# Designing a minibinder against a bacterial mRNA interferase

The target was a bacterial mRNA interferase.

Target sequence: MTTPKQGDIYLVVLDPTIGTEMAKTRPGVIISNDHANKGSNRVSIVPITSSNVVKVYPFEVFLPAKSESSLTCDSKIACDQVRSIDKRRLLKKLGSVSYDTMEGIKAALRLHFAL

Starting minibinder: RRARRVELEIRRRDARGSRVVERLDYSEDRAEVKPVRGGRRQYFFDLTLRDRRRRYRAILGIDLDARGRLLVAAISVAGRNSARRYRVSARLVD

Here is the predicted structure of the unmutated complex.
Amino acid sequence: MTTPKQGDIYLVVLDPTIGTEMAKTRPGVIISNDHANKGSNRVSIVPITSSNVVKVYPFEVFLPAKSESSLTCDSKIACDQVRSIDKRRLLKKLGSVSYDTMEGIKAALRLHFAL
Amino acid sequence: RRARRVELEIRRRDARGSRVVERLDYSEDRAEVKPVRGGRRQYFFDLTLRDRRRRYRAILGIDLDARGRLLVAAISVAGRNSARRYRVSARLVD
Repeated sequence: MTTPKQGDIYLVVLDPTIGTEMAKTRPGVIISNDHANKGSNRVSIVPITSSNVVKVYPFEVFLPAKSESSLTCDSKIACDQVRSIDKRRLLKKLGSVSYDTMEGIKAALRLHFAL
Repeated sequence: RRARRVELEIRRRDARGSRVVERLDYSEDRAEVKPVRGGRRQYFFDLTLRDRRRRYRAILGIDLDARGRLLVAAISVAGRNSARRYRVSARLVD
């Protein structure tokens, strides 16, 4: 198993969860920096969903089907649903986002957190 | 003294260059609710961009510093990743 890197897309076990937290096993993008990814048992991720992709808010990033990943449906990256997780929740690498998509994720995170 | 204005320009980028698809001069006192922290301001716009014969819904968020300069812009156009197609410039003007 290789070290997860920023921009990698992994299949992620999110359960158990509470309330409106995004749950299930679903794709997620590693957003933590690579120094942190190497030196910790945890990474930070933002999950991917195919629900309600018609409306994409500025703190979300649209990800077209079969563009930068093997995902079969149009999706969005929910950058407001940041989660710190143990690496053991990472099941399988599915691909990586492009440079442009990662820049979009960074902008969405900065907007969401007012950074 | 008069209300400050947000000057906003959105350009679409393609193989031949960029073109303006929206220009907006929006009075701050008619803006949606914005947080006020150390002079920083965030603005959110629900826009309809017009590009040739097509119209696209866009949702834009911007973050301006205390001097009214653009820190962050994030735009979603017709449910697509806007980083490849659209560039945003904005500033707050007295």

All structures and binding effects described here were predicted by computation, not measured.

## The binder's central strands and an adjoining loop

The binder with glycine 61 mutated to leucine was predicted to bind less avidly than the starting design. Gly61, in strand 5, had only grazed the target's Pro58 and Leu111, and with leucine the binder could not be placed reliably. There was probably too little room for a large side chain.

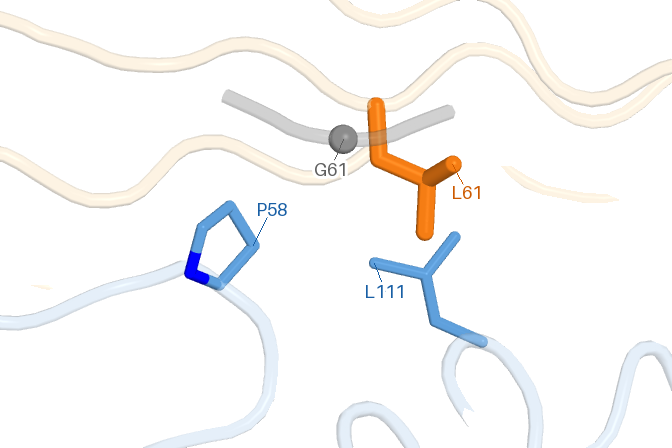
Glycine 61 to leucine, overlaid on the earlier pose near the target's Pro58 and Leu111, with the old side chain gray, the new one orange and target residues blue. Dashes in these pictures mark polar contacts in a single prediction; the text counts only contacts that most of the models share.

With alanine 74 changed to isoleucine, the binder gripped the modelled target worse. Ala74, in strand 6, had rested against the target's Pro58 and Ala107, whereas the variant had no dependable binding position. A methyl group may already have filled this space, so the starting sequence remained the working design.

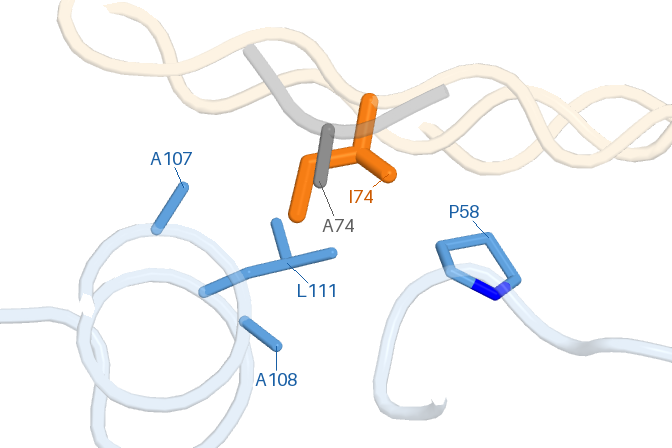
Alanine 74 to isoleucine, with the target's Pro58, Ala107, Ala108 and Leu111.

Judged against the working design, asparagine 81 to arginine conferred essentially no change in predicted binding. This loop residue gave up a hydrogen bond to the target's Thr101 and leaned on the target's Pro64 instead. The exchange seemed roughly even, and asparagine stayed.

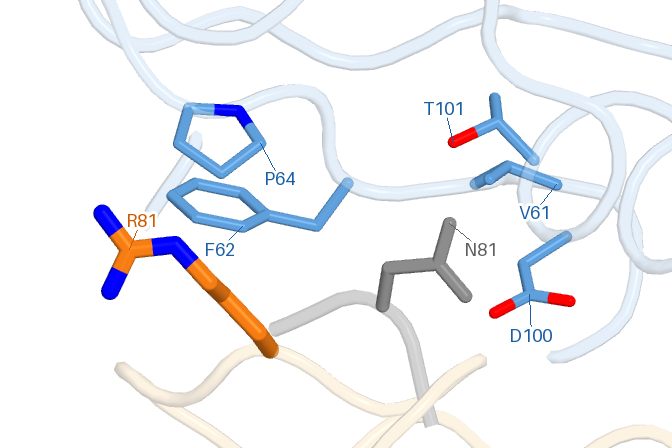
Asparagine 81 to arginine, with the target's Val61, Phe62, Pro64, Asp100 and Thr101.

The phenylalanine 44 to aspartate variant was expected to be far less able to bind. Phe44, in strand 4, had lain against the target's Leu111, and with aspartate no credible complex emerged. Burying a charge against a hydrocarbon surface is costly, which probably compounded the loss of the ring.

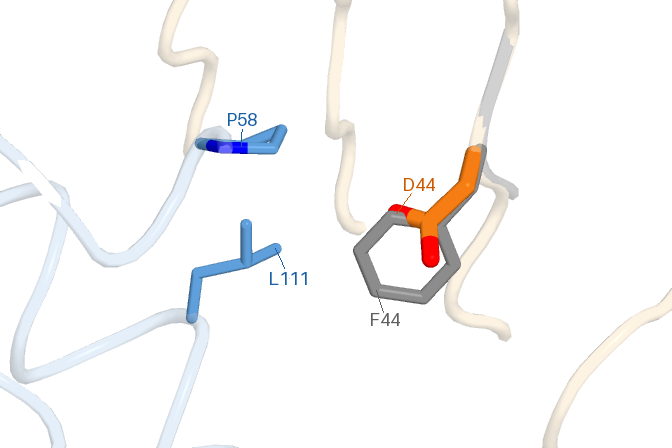
Phenylalanine 44 to aspartate, overlaid on the earlier pose, with the target's Pro58 and Leu111.

Incorporating glutamine 42 to valine, also in strand 4, left computed affinity about the same. Gln42 had hydrogen-bonded to the backbone of the target's Leu111, which valine only brushed. The binder's Phe44 gained contact with the target's Pro58, perhaps compensating. The mutation was not kept.

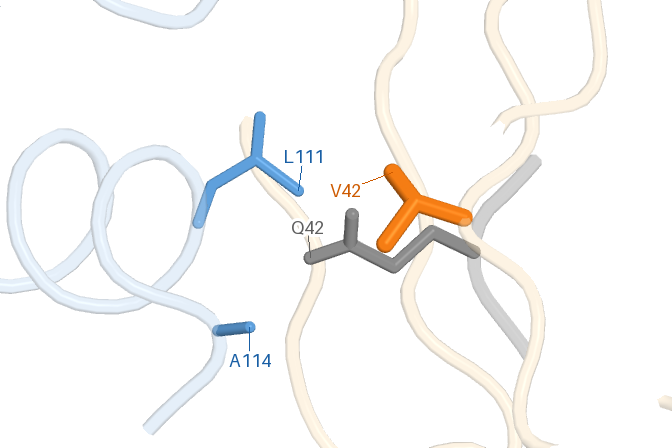
Glutamine 42 to valine, with the target's Leu111 and Ala114.

## The flanks near the target's Asp100 and Ala114

The arginine 84 to serine variant showed stronger predicted binding and became the working design. This loop position lay against the target's Asp100 both before and after, so the contacts did not explain the gain. Arginine had formed no salt bridge there, despite its acidic neighbour.

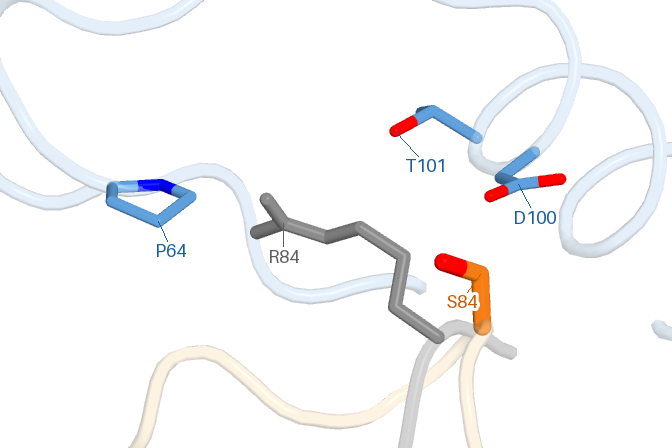
Arginine 84 to serine, with the target's Pro64, Asp100 and Thr101.

The binder with arginine 40 mutated to glycine was expected to bind much less avidly than the working design. Arg40, in strand 4, had hydrogen-bonded to the backbone of the target's Ala114, and the variant's placement was uncertain. Besides removing that bond, glycine may have loosened the strand. Arginine was retained.

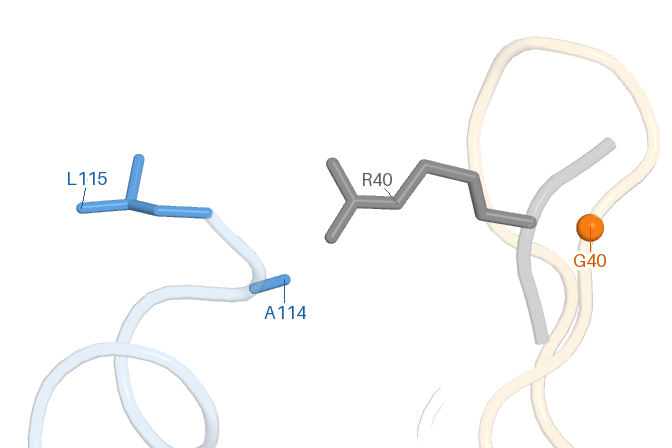
Arginine 40 to glycine, with the target's Ala114 and Leu115.

## The target's loop from Lys55 to Pro58

With isoleucine 59 to valine and leucine 71 to glutamine together, the binder's predicted grip was worse, and neither was kept. In strand 5, Val59 still met the target's Tyr57 and Pro58 but lost isoleucine's contact with Lys55. In strand 6, Gln71 preserved a backbone hydrogen bond to the target's Arg110. The binder's Ala74 also slipped off Pro58. Neither mutation could be blamed individually.

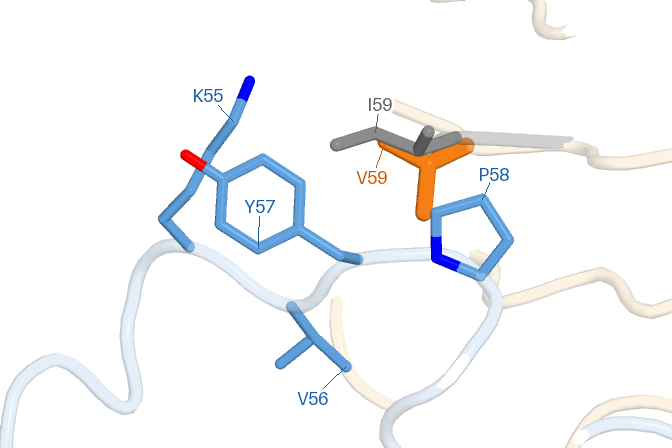
Isoleucine 59 to valine, with the target's Lys55, Val56, Tyr57 and Pro58.

Compared with the working design, isoleucine 59 to serine conferred improved binding in the model and was carried forward. Serine stayed against the target's Tyr57 and Pro58 while hydrogen-bonding to Lys55 and the backbone of Val56. Its hydroxyl, which neither isoleucine nor valine offers, apparently suited the loop's polar groups. The gain came even though the binder's Val72 lost contact with the target's Leu111, and Ala74 with Pro58.

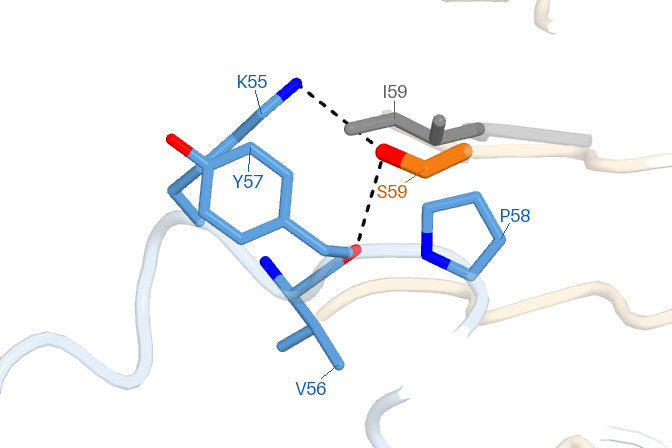
Isoleucine 59 to serine, with the target's Lys55, Val56, Tyr57 and Pro58.

## Around the target's C-terminal end

The variant combining glutamine 42 to histidine with leucine 60 to histidine was predicted to leave the binder far less able to bind. Gln42 had bonded to the backbone of the target's Leu111, while Leu60, in strand 5, had scarcely reached the target's Pro58. No trustworthy arrangement was found for the variant. Since valine had been tolerated at 42, losing that bond seemed an incomplete explanation. Either histidine could have been responsible, and both were dropped.

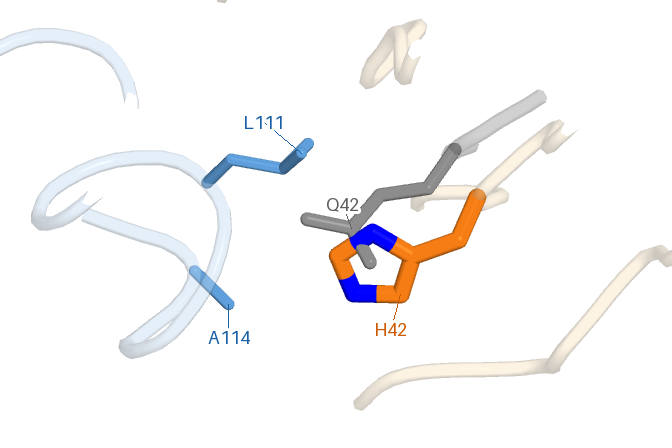
Glutamine 42 to histidine, with the target's Leu111 and Ala114.

Incorporating aspartate 63 to asparagine boosted predicted affinity, giving a new working design. Asp63, in strand 5, had made only glancing contact with the target's Arg110, Leu111 and Ala114. Asparagine hydrogen-bonded to the backbone of Arg110 and Leu115 and settled against Leu111. An amide can donate hydrogen bonds to backbone carbonyls, as a charged carboxylate cannot, which plausibly explained the gain. Elsewhere, the binder's Gln42 gained contact with Ala114 and Leu71 made a backbone bond to Arg110, while Arg40 lost its bond to Ala114.

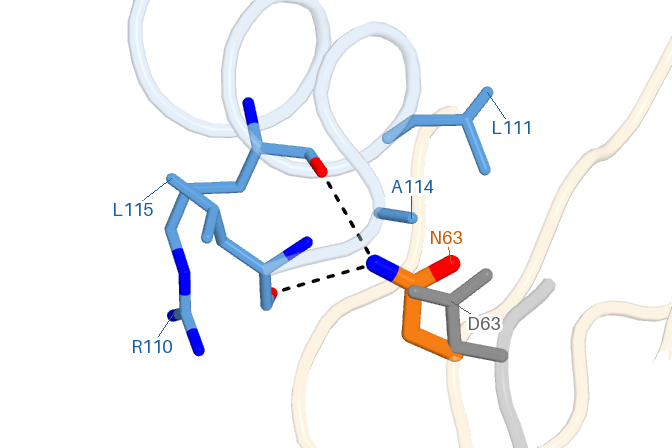
Aspartate 63 to asparagine, with the target's Arg110, Leu111, Ala114 and Leu115.

The variant pairing arginine 40 to glycine with asparagine 81 to phenylalanine showed weaker computed binding and was set aside. Arg40 by now only skimmed the target's Ala114 and Leu115, whereas Asn81 touched the target's Pro64 and hydrogen-bonded to Glu68 and Thr101. Neither replacement kept a lasting contact. Losing the loop's polar bonds may have mattered, but glycine 40 had already been unfavorable alone.

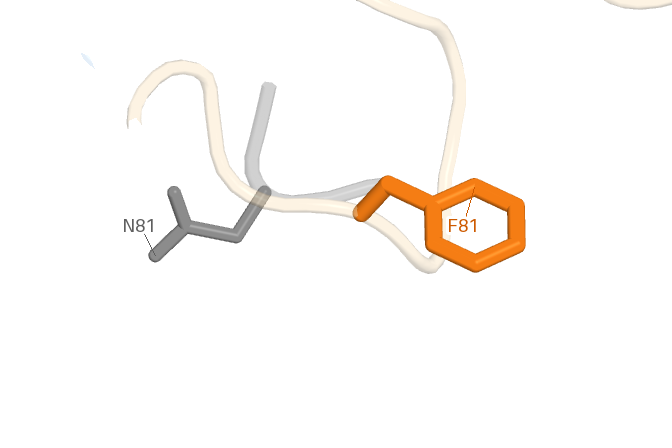
Asparagine 81 to phenylalanine, with the old binder overlaid on the new pose and no target residue close enough to draw.

The binder with asparagine 63 mutated to proline was predicted to bind far less avidly, so asparagine stayed. The bonds to the backbone of the target's Arg110 and Leu115 vanished, leaving only a faint contact with Leu111, and the binder's Leu71 lost its bond to Arg110. The binder's Arg40 regained its bond to Ala114 and Gln42 pressed against Leu111, evidently without compensating. Proline cannot donate hydrogen bonds and may also have distorted the strand.

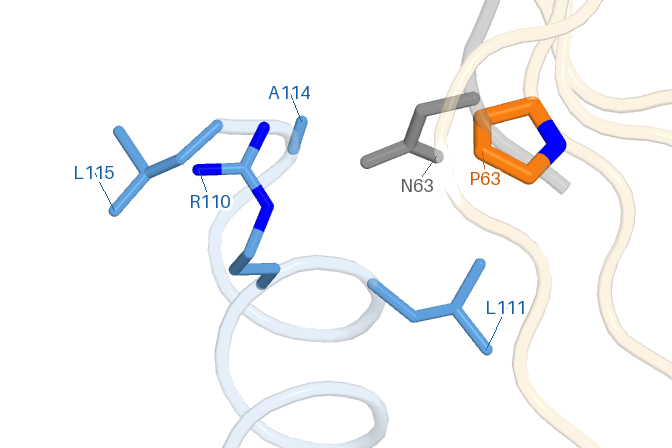
Asparagine 63 to proline, with the target's Arg110, Leu111, Ala114 and Leu115.

With arginine 13 to lysine and arginine 40 to valine, the binder's modelled grip was about the same, and neither was adopted. In strand 1, Lys13 did not maintain arginine's salt bridge with the target's Asp100. Val40, however, nestled against the target's Ala114, as did the binder's Asn63. These effects may have cancelled, or each may have been small. Valine favors strands, which could explain why it was tolerated in this pair while both variants with glycine 40 fared poorly.

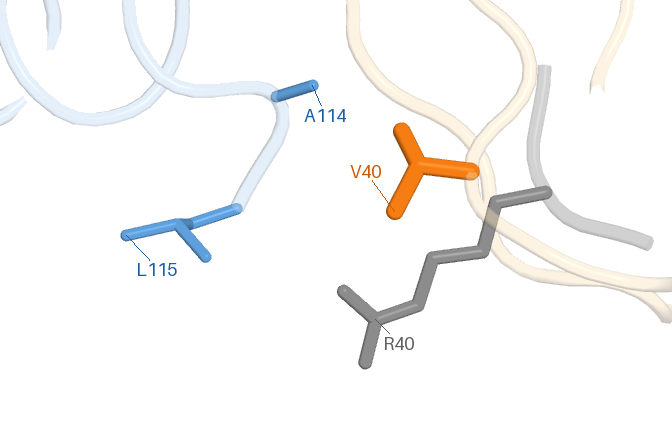
Arginine 40 to valine, with the target's Ala114 and Leu115.

## The regions facing the target's Val56 and Leu111

Judged against the working design, lysine 34 to phenylalanine together with valine 77 to methionine improved predicted binding, and both were carried forward. Position 34, in strand 3, had no persistent target contact with either residue. Loop residue Val77 had none either, but methionine lightly touched the target's Val56 and Phe62. The binder's Ser76 gained a bond to the backbone of Val56 and Ala78 met the target's Val54, while Ala74 left Leu111 and Asn81 left Pro64. The binder's loop may have seated better, though neither mutation could be credited alone.

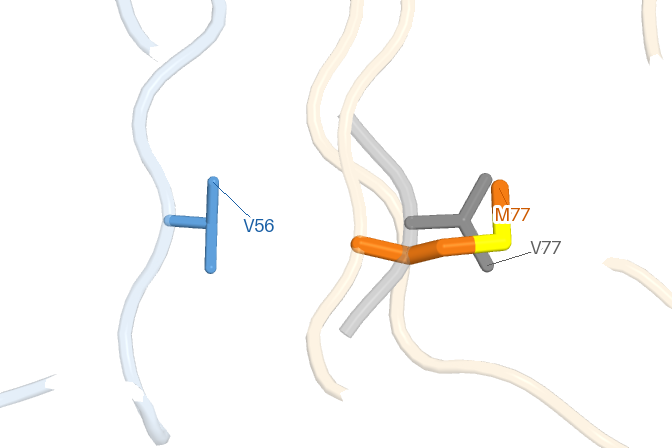
Valine 77 to methionine, with the target's Val56.

The glutamine 42 to lysine variant was expected to be much less able to bind and was discarded. Gln42 had bonded to the backbone of the target's Leu111 and rested on Ala114, whereas lysine merely grazed Leu111. The binder also lost Arg13's salt bridge to Asp100, Val36's contact with Ala114 and Asn63's bond to Leu115. Its Phe44, Ala74 and Ser76 gained contacts with the target's Phe59, Leu111 and Glu60 backbone, respectively. Given valine's earlier tolerance, the long, charged side chain may have shifted the whole interface.

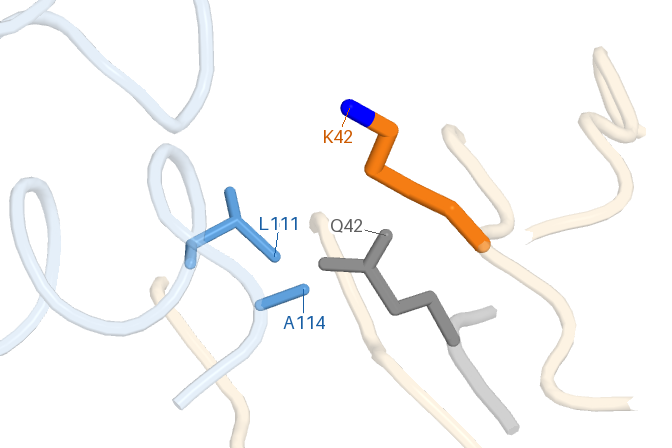
Glutamine 42 to lysine, with the target's Leu111 and Ala114.

## The interface as a whole

The best design carried lysine 34 to phenylalanine, isoleucine 59 to serine, aspartate 63 to asparagine, valine 77 to methionine and arginine 84 to serine. It was predicted to bind far better than the starting design, with a confidently modelled interface.

Final sequence: RRARRVELEIRRRDARGSRVVERLDYSEDRAEVFPVRGGRRQYFFDLTLRDRRRRYRASLGINLDARGRLLVAAISMAGRNSASRYRVSARLVD

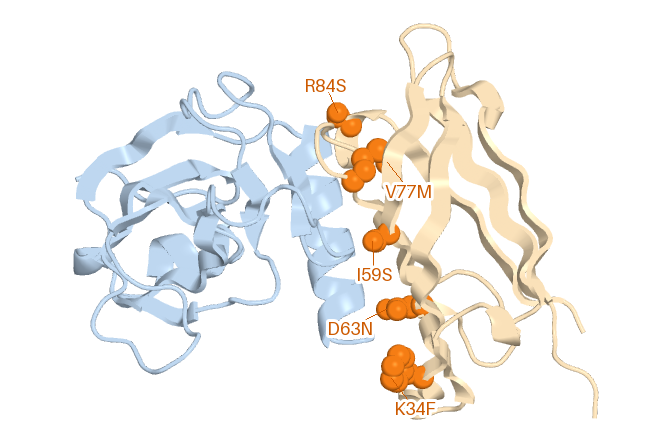
The final complex, with the target pale blue, the binder pale orange and side chains that differ from the start as orange spheres.

The predictions favored a close nonpolar fit over the target's Pro58, Ala107 and Leu111: the binder's Phe44 on Leu111, Val72 and a small Ala74 on Ala107, and glycine at 61. Around this patch they favored neutral groups able to bond to the target's backbone. The binder's Asn63 reached Arg110 and Leu115, Gln42 reached Leu111, Ser76 reached Val56 and Tyr57, and Leu71 used its own backbone to hold Arg110.

At the binder's edges, the predictions preferred serine at 59 and 84, although the hydrogen bonds first made by Ser59 were absent from the final model. Phe34 and Met77 were supported only as a pair. The binder's Arg13 met the target's Asp100, and position 81 accepted asparagine or arginine.

The predictions argued against extra bulk at binder positions 61 and 74, aspartate at 44, lysine at 42, glycine at 40, and proline or aspartate at 63.